The starting design is a 120-residue nanobody whose position against its target, a glutaredoxin domain-containing protein from Bacteroidota, cannot be predicted with confidence. Every structure and binding outcome here comes from calculation, not experiment.

Target: MPQLELYGTDWCTKSSALRNYMQSKWIIFKDFNVEKDEAAADRVRALYDGKLKFPTVKYGEQFLKNPNFKELNEFLKQHGIGE

Starting nanobody: EVQLVESGGGLVQAGGSLRLSCAASGFTSSHYVMYWYRQAPGKEREWVAAILTFGTKQYADSVKGRFTISRDNSKNTVYLQMNSLKPEDTAVYYCNVEELIDTFDDDDYWGQGTQVTVSS

A model of the two together, with the target as the first chain:
């Protein structure tokens, strides 16, 4: 079973917003810092032709590029996360 | 407007070194990532190295241990020190910057490229 993953940084306000939102909803996810974790950074670059773009939310083979809360909720619902 | 000017390319023998420079101007944010990409004849453009806003450096596997990216923030200039060059490194090298105000909707600022040719 894949796990929900958040890729971001400690200073990125968009990353923090998604992290706080998912935590407030009791959603279980792995939180990766792409500046401190080179393997996580490599996974992100594979998605974006070498660019280190964040925040990215990933579940298995599917991912969201810089989602707002509506897009995040639809992605979570699609995968049965948090219900 | 962001402007990028690469320099430092040239012809060098295998095993040699070159230092590329990318002078950048026109940024509106202090949060940006600078990249080096390269494109060999007949191949797709590929990422080579990145330097993040706070100085973290990242490299493609093909260049780790041979290339070093660095930045002089006082001059808004990024460097790529290329050592132990191989004929396979022959390519046009491009500097690219991404401002982190909105990383997904912004601007893909590219320089004109600088040719690096490594002879055997």
């Amino acid at each position: 079973m894949p796990q929900l993953e958040l890729y971001g940084t400690d200073w990125c306000t968009k990353s923090s917003a998604l992290r706080n939102y998912m935590q407030s909803k009791w959603i279980i996810f792995k939180d990766f810092n792409v500046e401190k974790d080179e393997a996580a950074a490599d996974r992100v670059r594979a998605l974006y032709d070498g660019k280190l773009k964040f925040p990215t939310v990933k579940y298995g083979e599917q991912f969201l590029k810089n989602p707002n809360f509506k897009e995040l909720n639809e992605f979570l619902k699609q995968h049965g996360i948090g219900e | 407007e962001v402007q990028l000017v690469e320099s430092g390319g040239g012809l060098v023998q295998a095993g040699g070194s070159l230092r590329l420079s990318c002078a950048a101007s026109g940024f509106t944010s202090s949060h940006y990532v600078m990249y080096w990409y390269r494109q060999a004849p007949g191949k797709e453009r590929e990422w080579v190295a990145a330097i993040l806003t706070f100085g973290t450096k990242q490299y493609a596997d093909s260049v780790k241990g041979r290339f070093t990216i660095s930045r002089d923030n006082s001059k808004n200039t990024v460097y790529l020190q290329m050592n132990s060059l191989k004929p396979e490194d022959t390519a046009v090298y491009y500097c690219n910057v991404e401002e982190l105000i909105d990383t997904f909707d912004d601007d893909d600022y590219w320089g004109q490229g600088t040719q690096v040719t490594v002879s055997s």

Residues are numbered sequentially along each chain, not by an antibody scheme. Replacements are always in the binder, whose variable loops are CDR1, CDR2 and CDR3.

## Candidate 1

Changing aspartate 102 to glutamate in CDR3 leaves predicted binding about the same. The charge is kept on a longer side chain, and neither version has a dependable pose. The start remains the running best.

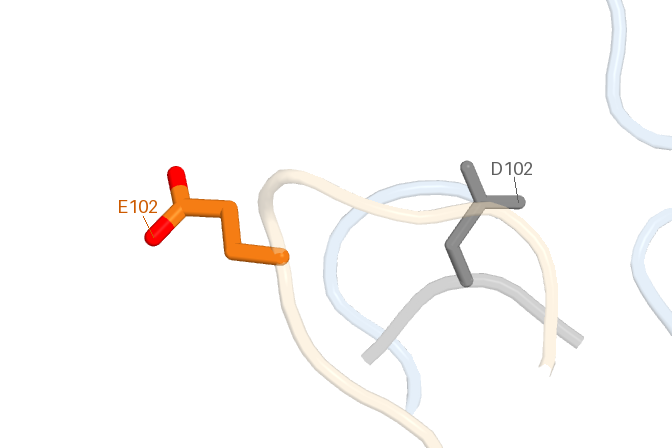
Aspartate 102 to glutamate, with the old binder overlaid on the new pose and no target residue near enough to draw; close-ups show old side chains in gray, new in orange and target residues in blue. Here and below, any dashes link polar atoms that lie close in one sampled model; the text follows the consensus of the predictions, so the two can differ.

## Candidate 2

Phenylalanine 54 to methionine in CDR2, with asparagine 96 to glutamine and leucine 100 to phenylalanine in CDR3, is predicted to weaken binding. The placement stays uncertain, so contacts cannot explain the loss. All three are dropped.

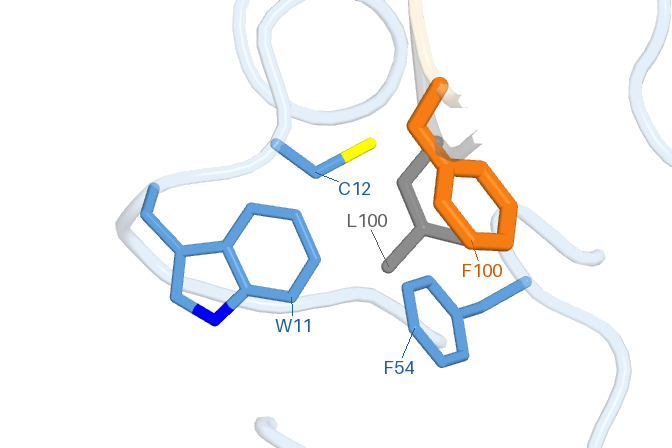
Leucine 100 to phenylalanine beside target Trp11, Cys12 and Phe54, with the old binder overlaid on the new pose.

## Candidate 3

With glutamate 98 to aspartate in CDR3, predicted affinity increases. A credible pose now emerges, with Asp98 lightly contacting target Lys51 and Lys53. Both acids complement lysine, so the shorter one may simply position its charge better. This becomes the running best.

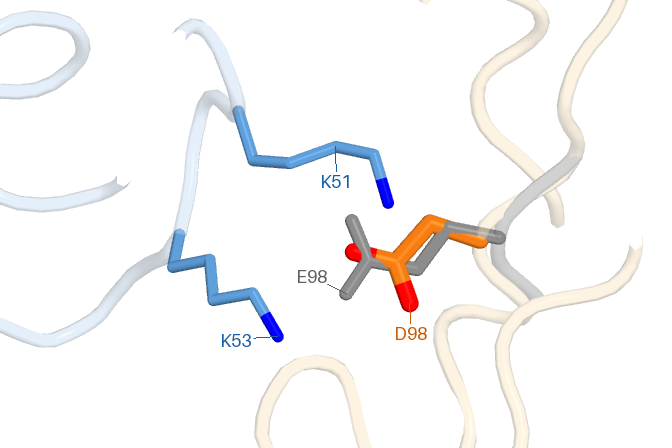
Glutamate 98 to aspartate, with target Lys51 and Lys53.

## Candidate 4

Tyrosine 35 to leucine in CDR1 brings a large predicted loss and is discarded. Tyr35 lies against target Lys51 and hydrogen bonds to the backbone of target Leu52. Leucine has neither the flat ring nor the hydroxyl, and the pose becomes uncertain.

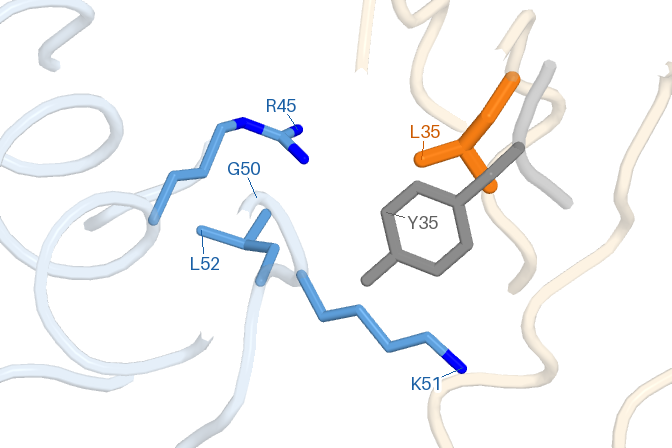
Tyrosine 35 to leucine, with target Arg45, Gly50, Lys51 and Leu52.

## Candidate 5

Tyrosine 35 to tryptophan is strongly disfavored by the calculation, and again no reliable pose remains. Aromatic character alone seems insufficient: tryptophan is bulkier and holds its hydrogen bond donor elsewhere. The site probably needs tyrosine's particular size and reach, and Tyr35 stays.

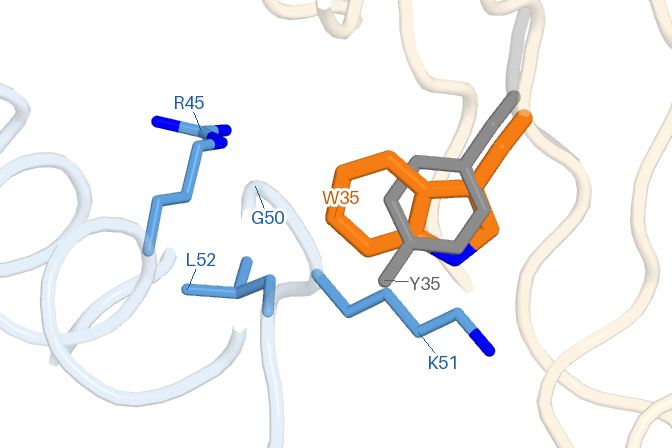
Tyrosine 35 to tryptophan, with target Arg45, Gly50, Lys51 and Leu52.

## Candidate 6

Tyrosine 59 to threonine in CDR2, plus aspartate 102 to asparagine and phenylalanine 104 to leucine in CDR3, makes little predicted difference. Position 59 still grazes target Glu38, while position 102 loses a slight contact with target Asn66. Leu104 gives up the ring's packing against target Tyr48, Lys53, Phe54, Lys65 and Asn66, and binder Thr103 loses its hydrogen bond to the target Phe54 backbone.

Meanwhile binder Thr56 meets target Glu35, and binder Asp61 approaches the like-charged target Glu38. Either the lost contacts matter little or other shifts offset them. The running best stands.

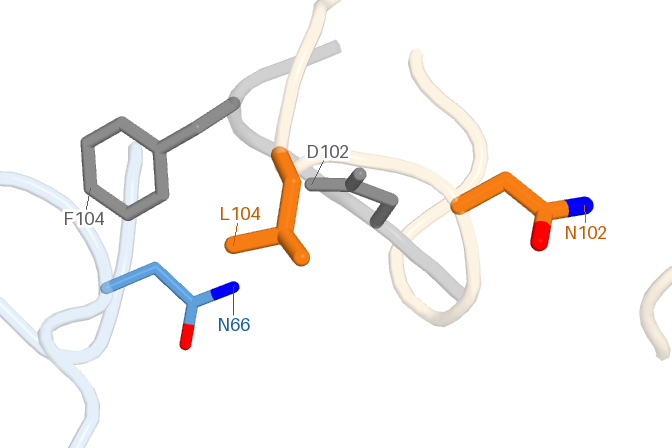
Phenylalanine 104 to leucine and aspartate 102 to asparagine near target Asn66, with the old binder overlaid on the new pose.

## Candidate 7

Leucine 100 to tyrosine in CDR3 is predicted to strengthen binding. Leu100 rests on target Trp11 and Phe54, whereas Tyr100 rests on Trp11 and Cys12, plausibly offering the tryptophan a broader surface. The predicted gain comes although binder Thr103 loses its backbone hydrogen bond and Phe104 leaves target Tyr48 and Lys65. Tyr100 joins the running best.

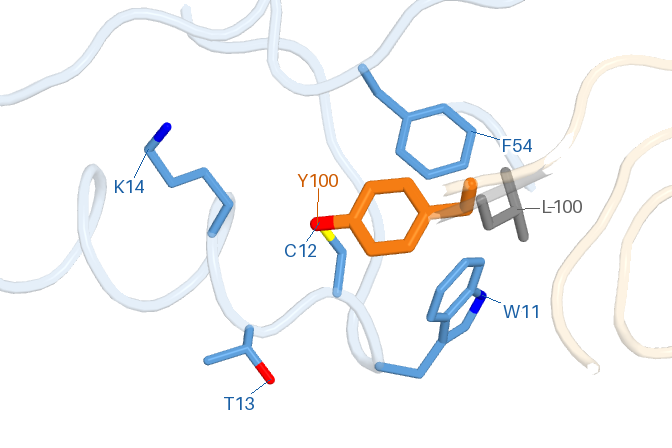
Leucine 100 to tyrosine, with target Trp11, Cys12, Thr13, Lys14 and Phe54.

## Candidate 8

Aspartate 102 to glutamate, now in the newer background, is neutral in the calculation. Asp102 only brushes target Asn66 and Glu102 finds no lasting partner, suggesting a peripheral position. Asp102 is retained.

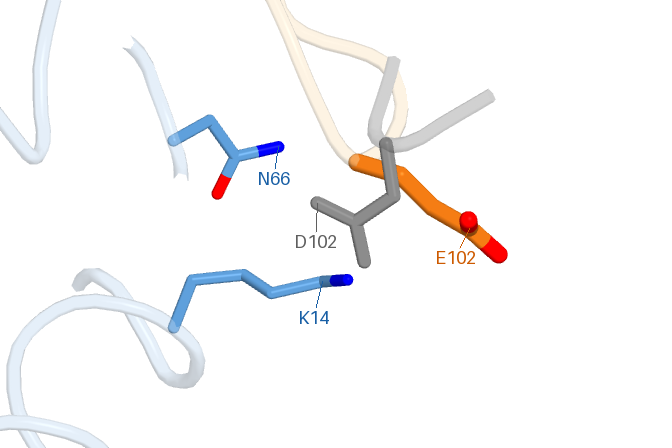
Aspartate 102 to glutamate, with target Lys14 and Asn66.

## Candidate 9

Threonine 53 to lysine and glutamine 58 to histidine in CDR2, with phenylalanine 104 to glycine in CDR3, leave predicted affinity essentially level. Position 53 stays against target Trp11. His58 keeps a hydrogen bond to target Arg45 but loses glutamine's packing there and its bond to the target Val34 backbone. Gly104 skims target Lys65, replacing a ring that by now has no stable contact.

Binder Thr56 gains packing and a hydrogen bond with target Glu35, while Tyr100 leaves target Trp11 and Cys12. These shifts may cancel, and the set is not kept.

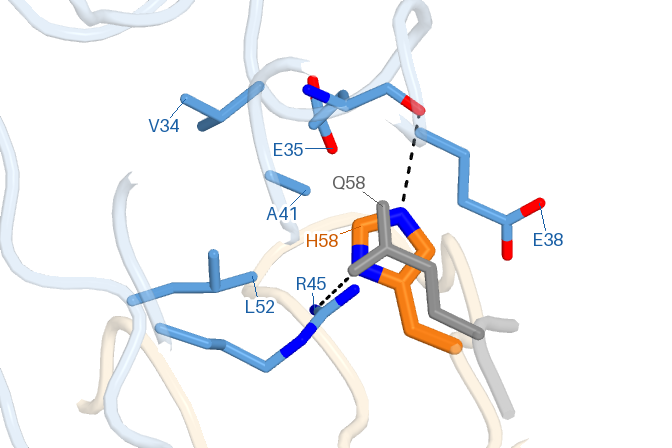
Glutamine 58 to histidine, with target Val34, Glu35, Glu38, Ala41, Arg45 and Leu52.

## Candidate 10

Tyrosine 59 to glycine in CDR2 yields neither a predicted gain nor a loss. Both residues just reach target Glu38, which binder Gln58 now also contacts. The ring appears to contribute little, and the running best is unchanged.

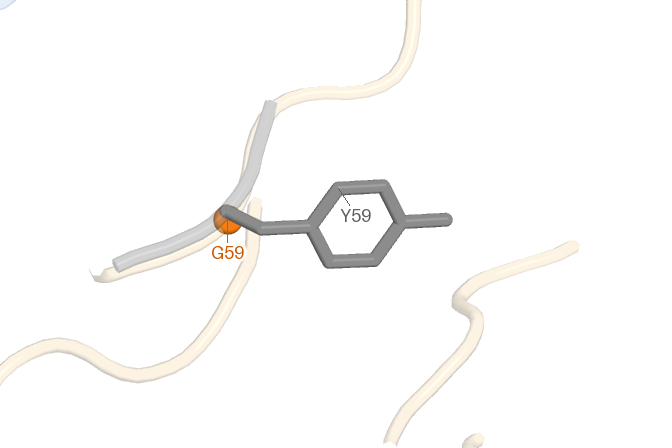
Tyrosine 59 to glycine, with no target residue near enough to draw.

## Candidate 11

Threonine 53 to lysine and phenylalanine 54 to tyrosine in CDR2, with asparagine 96 to serine in CDR3, make a much better predicted binder. Each position keeps its partner: 53 and 54 lie against target Trp11, and 96 hydrogen bonds to target Lys51. Around them, binder Tyr32 settles onto target Trp11 and Phe54, and Thr56 hydrogen bonds to target Glu35. Binder His31 and Tyr100 withdraw from Trp11, and Tyr100 from Cys12 too.

The benefit may come from this repacking, but no single replacement can be credited; Lys53 also appears in candidate 9 without a net predicted gain. All three enter the running best.

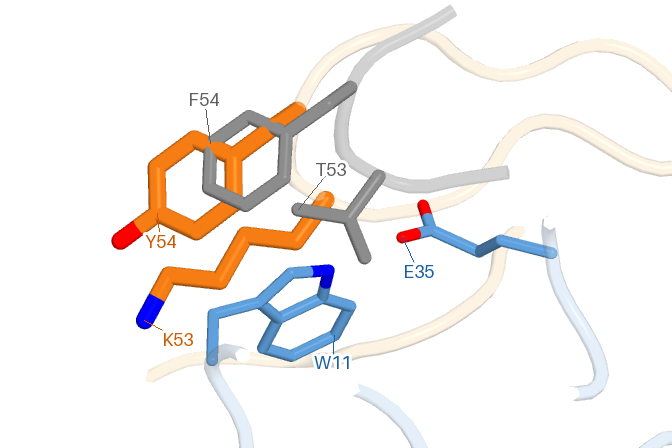
Threonine 53 to lysine and phenylalanine 54 to tyrosine, with target Trp11 and Glu35.

## Candidate 12

Predicted binding holds steady with tyrosine 32 to threonine in CDR1. The smaller residue keeps contact with target Trp11 but not target Phe54, so that second contact looks dispensable. Tyr32 stays.

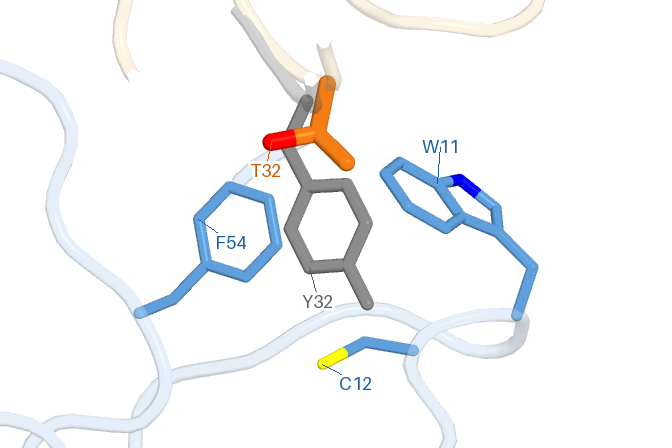
Tyrosine 32 to threonine, with target Trp11, Cys12 and Phe54.

## Candidate 13

Serine 30 to aspartate and histidine 31 to asparagine in CDR1, with tyrosine 54 to leucine in CDR2, sharply decrease predicted affinity. Position 30 remains uninvolved, Asn31 reaches target Trp11, and Leu54 still touches it. Binder Phe104 picks up target Asn66, but Tyr32 loses target Trp11 and Phe54, and Thr56 loses its hydrogen bond to target Glu35. The arrangement around the tryptophan seems disturbed, and the set is dropped.

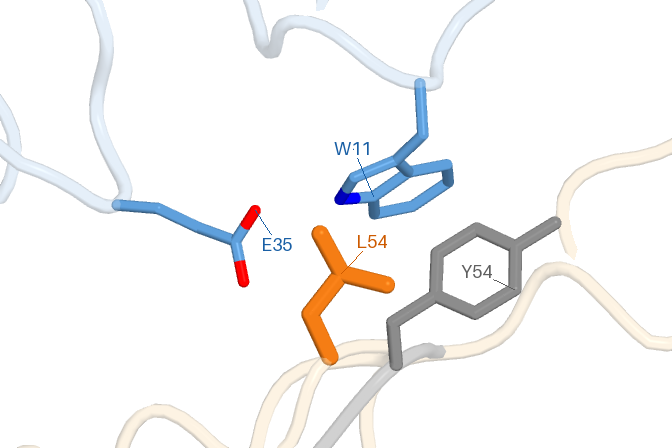
Tyrosine 54 to leucine, one of this candidate's replacements, with target Trp11 and Glu35.

## Candidate 14

Tyrosine 54 to leucine alone gives a poorer predicted binder and is not kept. Both side chains contact target Trp11, so the contacts do not explain the difference, though a flat ring may fit tryptophan better than a branched chain. The loss is smaller than in candidate 13, suggesting that the CDR1 replacements there add to it.

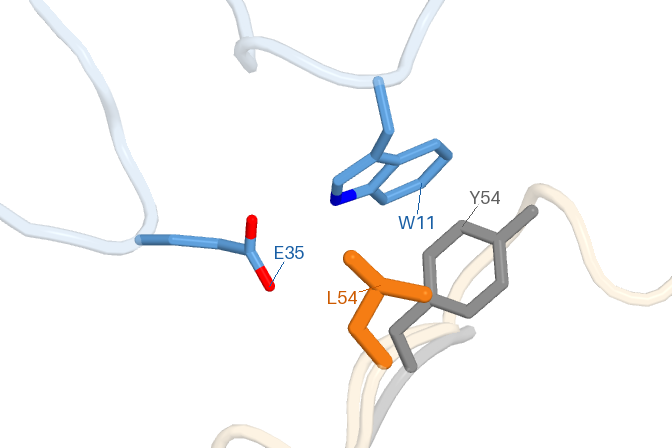
Tyrosine 54 to leucine on its own, with target Trp11 and Glu35.

## Candidate 15

Tyrosine 32 to phenylalanine and tyrosine 35 to arginine in CDR1, with tyrosine 54 to glutamine in CDR2, are predicted to weaken binding greatly. The pose becomes unreliable, leaving no assured contact with target Trp11, Phe54, Lys51 or Leu52 at these positions. Arginine would put positive charge beside Lys51, at a position already shown to be sensitive, but the effects cannot be separated. None is carried forward.

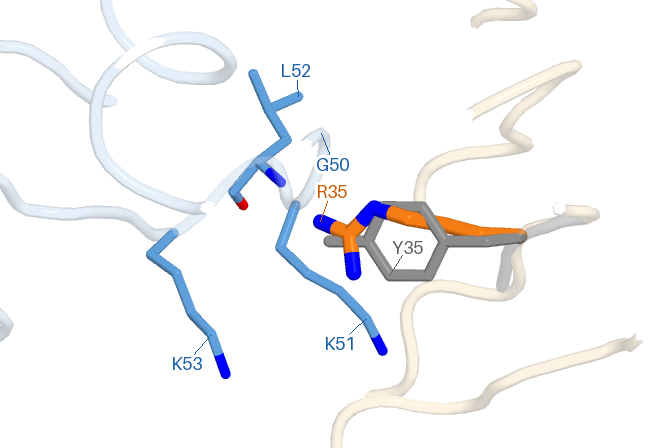
Tyrosine 35 to arginine near target Gly50, Lys51, Leu52 and Lys53, with the variant overlaid on the earlier design's pose.

## Candidate 16

Threonine 103 to tyrosine in CDR3 scarcely alters predicted affinity. Thr103 has no persistent partner at this stage, whereas the ring reaches target Lys14 and Asn68. Added contact evidently need not improve the prediction, and the running best stands.

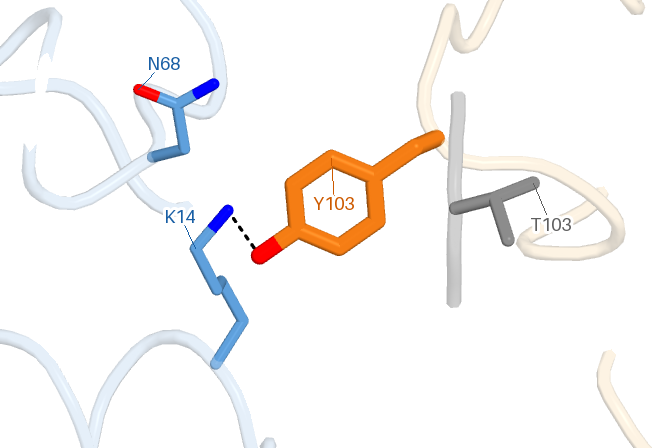
Threonine 103 to tyrosine, with target Lys14 and Asn68.

## The final design and what the predictions favor

Candidate 11 is the overall best, carrying Lys53, Tyr54, Ser96, Asp98 and Tyr100. It has a confidently modelled interface and is a far better predicted binder than the start.

Final nanobody: EVQLVESGGGLVQAGGSLRLSCAASGFTSSHYVMYWYRQAPGKEREWVAAILKYGTKQYADSVKGRFTISRDNSKNTVYLQMNSLKPEDTAVYYCSVDEYIDTFDDDDYWGQGTQVTVSS

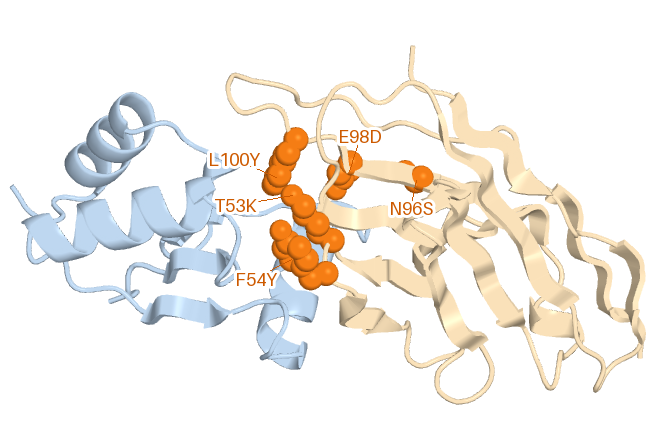
The whole final complex, with the target pale blue, the binder pale orange and side chains that differ from the start as orange spheres.

The predictions favor surrounding the target's Asp49 to Lys53 loop with acids, aromatic rings and hydrogen bond partners. Binder Asp98 and Asp108 form salt bridges with target Lys51 and Lys53, and aspartate is preferred to glutamate at 98. Binder Ser96 hydrogen bonds to Lys51, while Tyr35, Tyr37 and Trp110 lie against it, the two tyrosines also bonding to the loop's backbone.

Target Trp11 calls for close packing, supplied by binder Tyr32, Leu52, Lys53 and Tyr54, with tyrosine preferred to leucine at 54. Tyr100 helps when introduced but later loses its contacts. Polar partners complete the modelled interface: binder Thr56 with target Glu35, Gln58 with target Val34 and Arg45, Lys64 with target Glu38, and Asp106 with target Lys65. Most of these are not tested by replacement, nor is the potentially repulsive pairing of binder Asp61 with Glu38.

Binder positions 59 and 102 to 104 appear tolerant but offer no predicted gain. The predictions argue against leucine at binder position 54 and, most strongly, against replacing Tyr35, since every candidate that does so loses its dependable pose.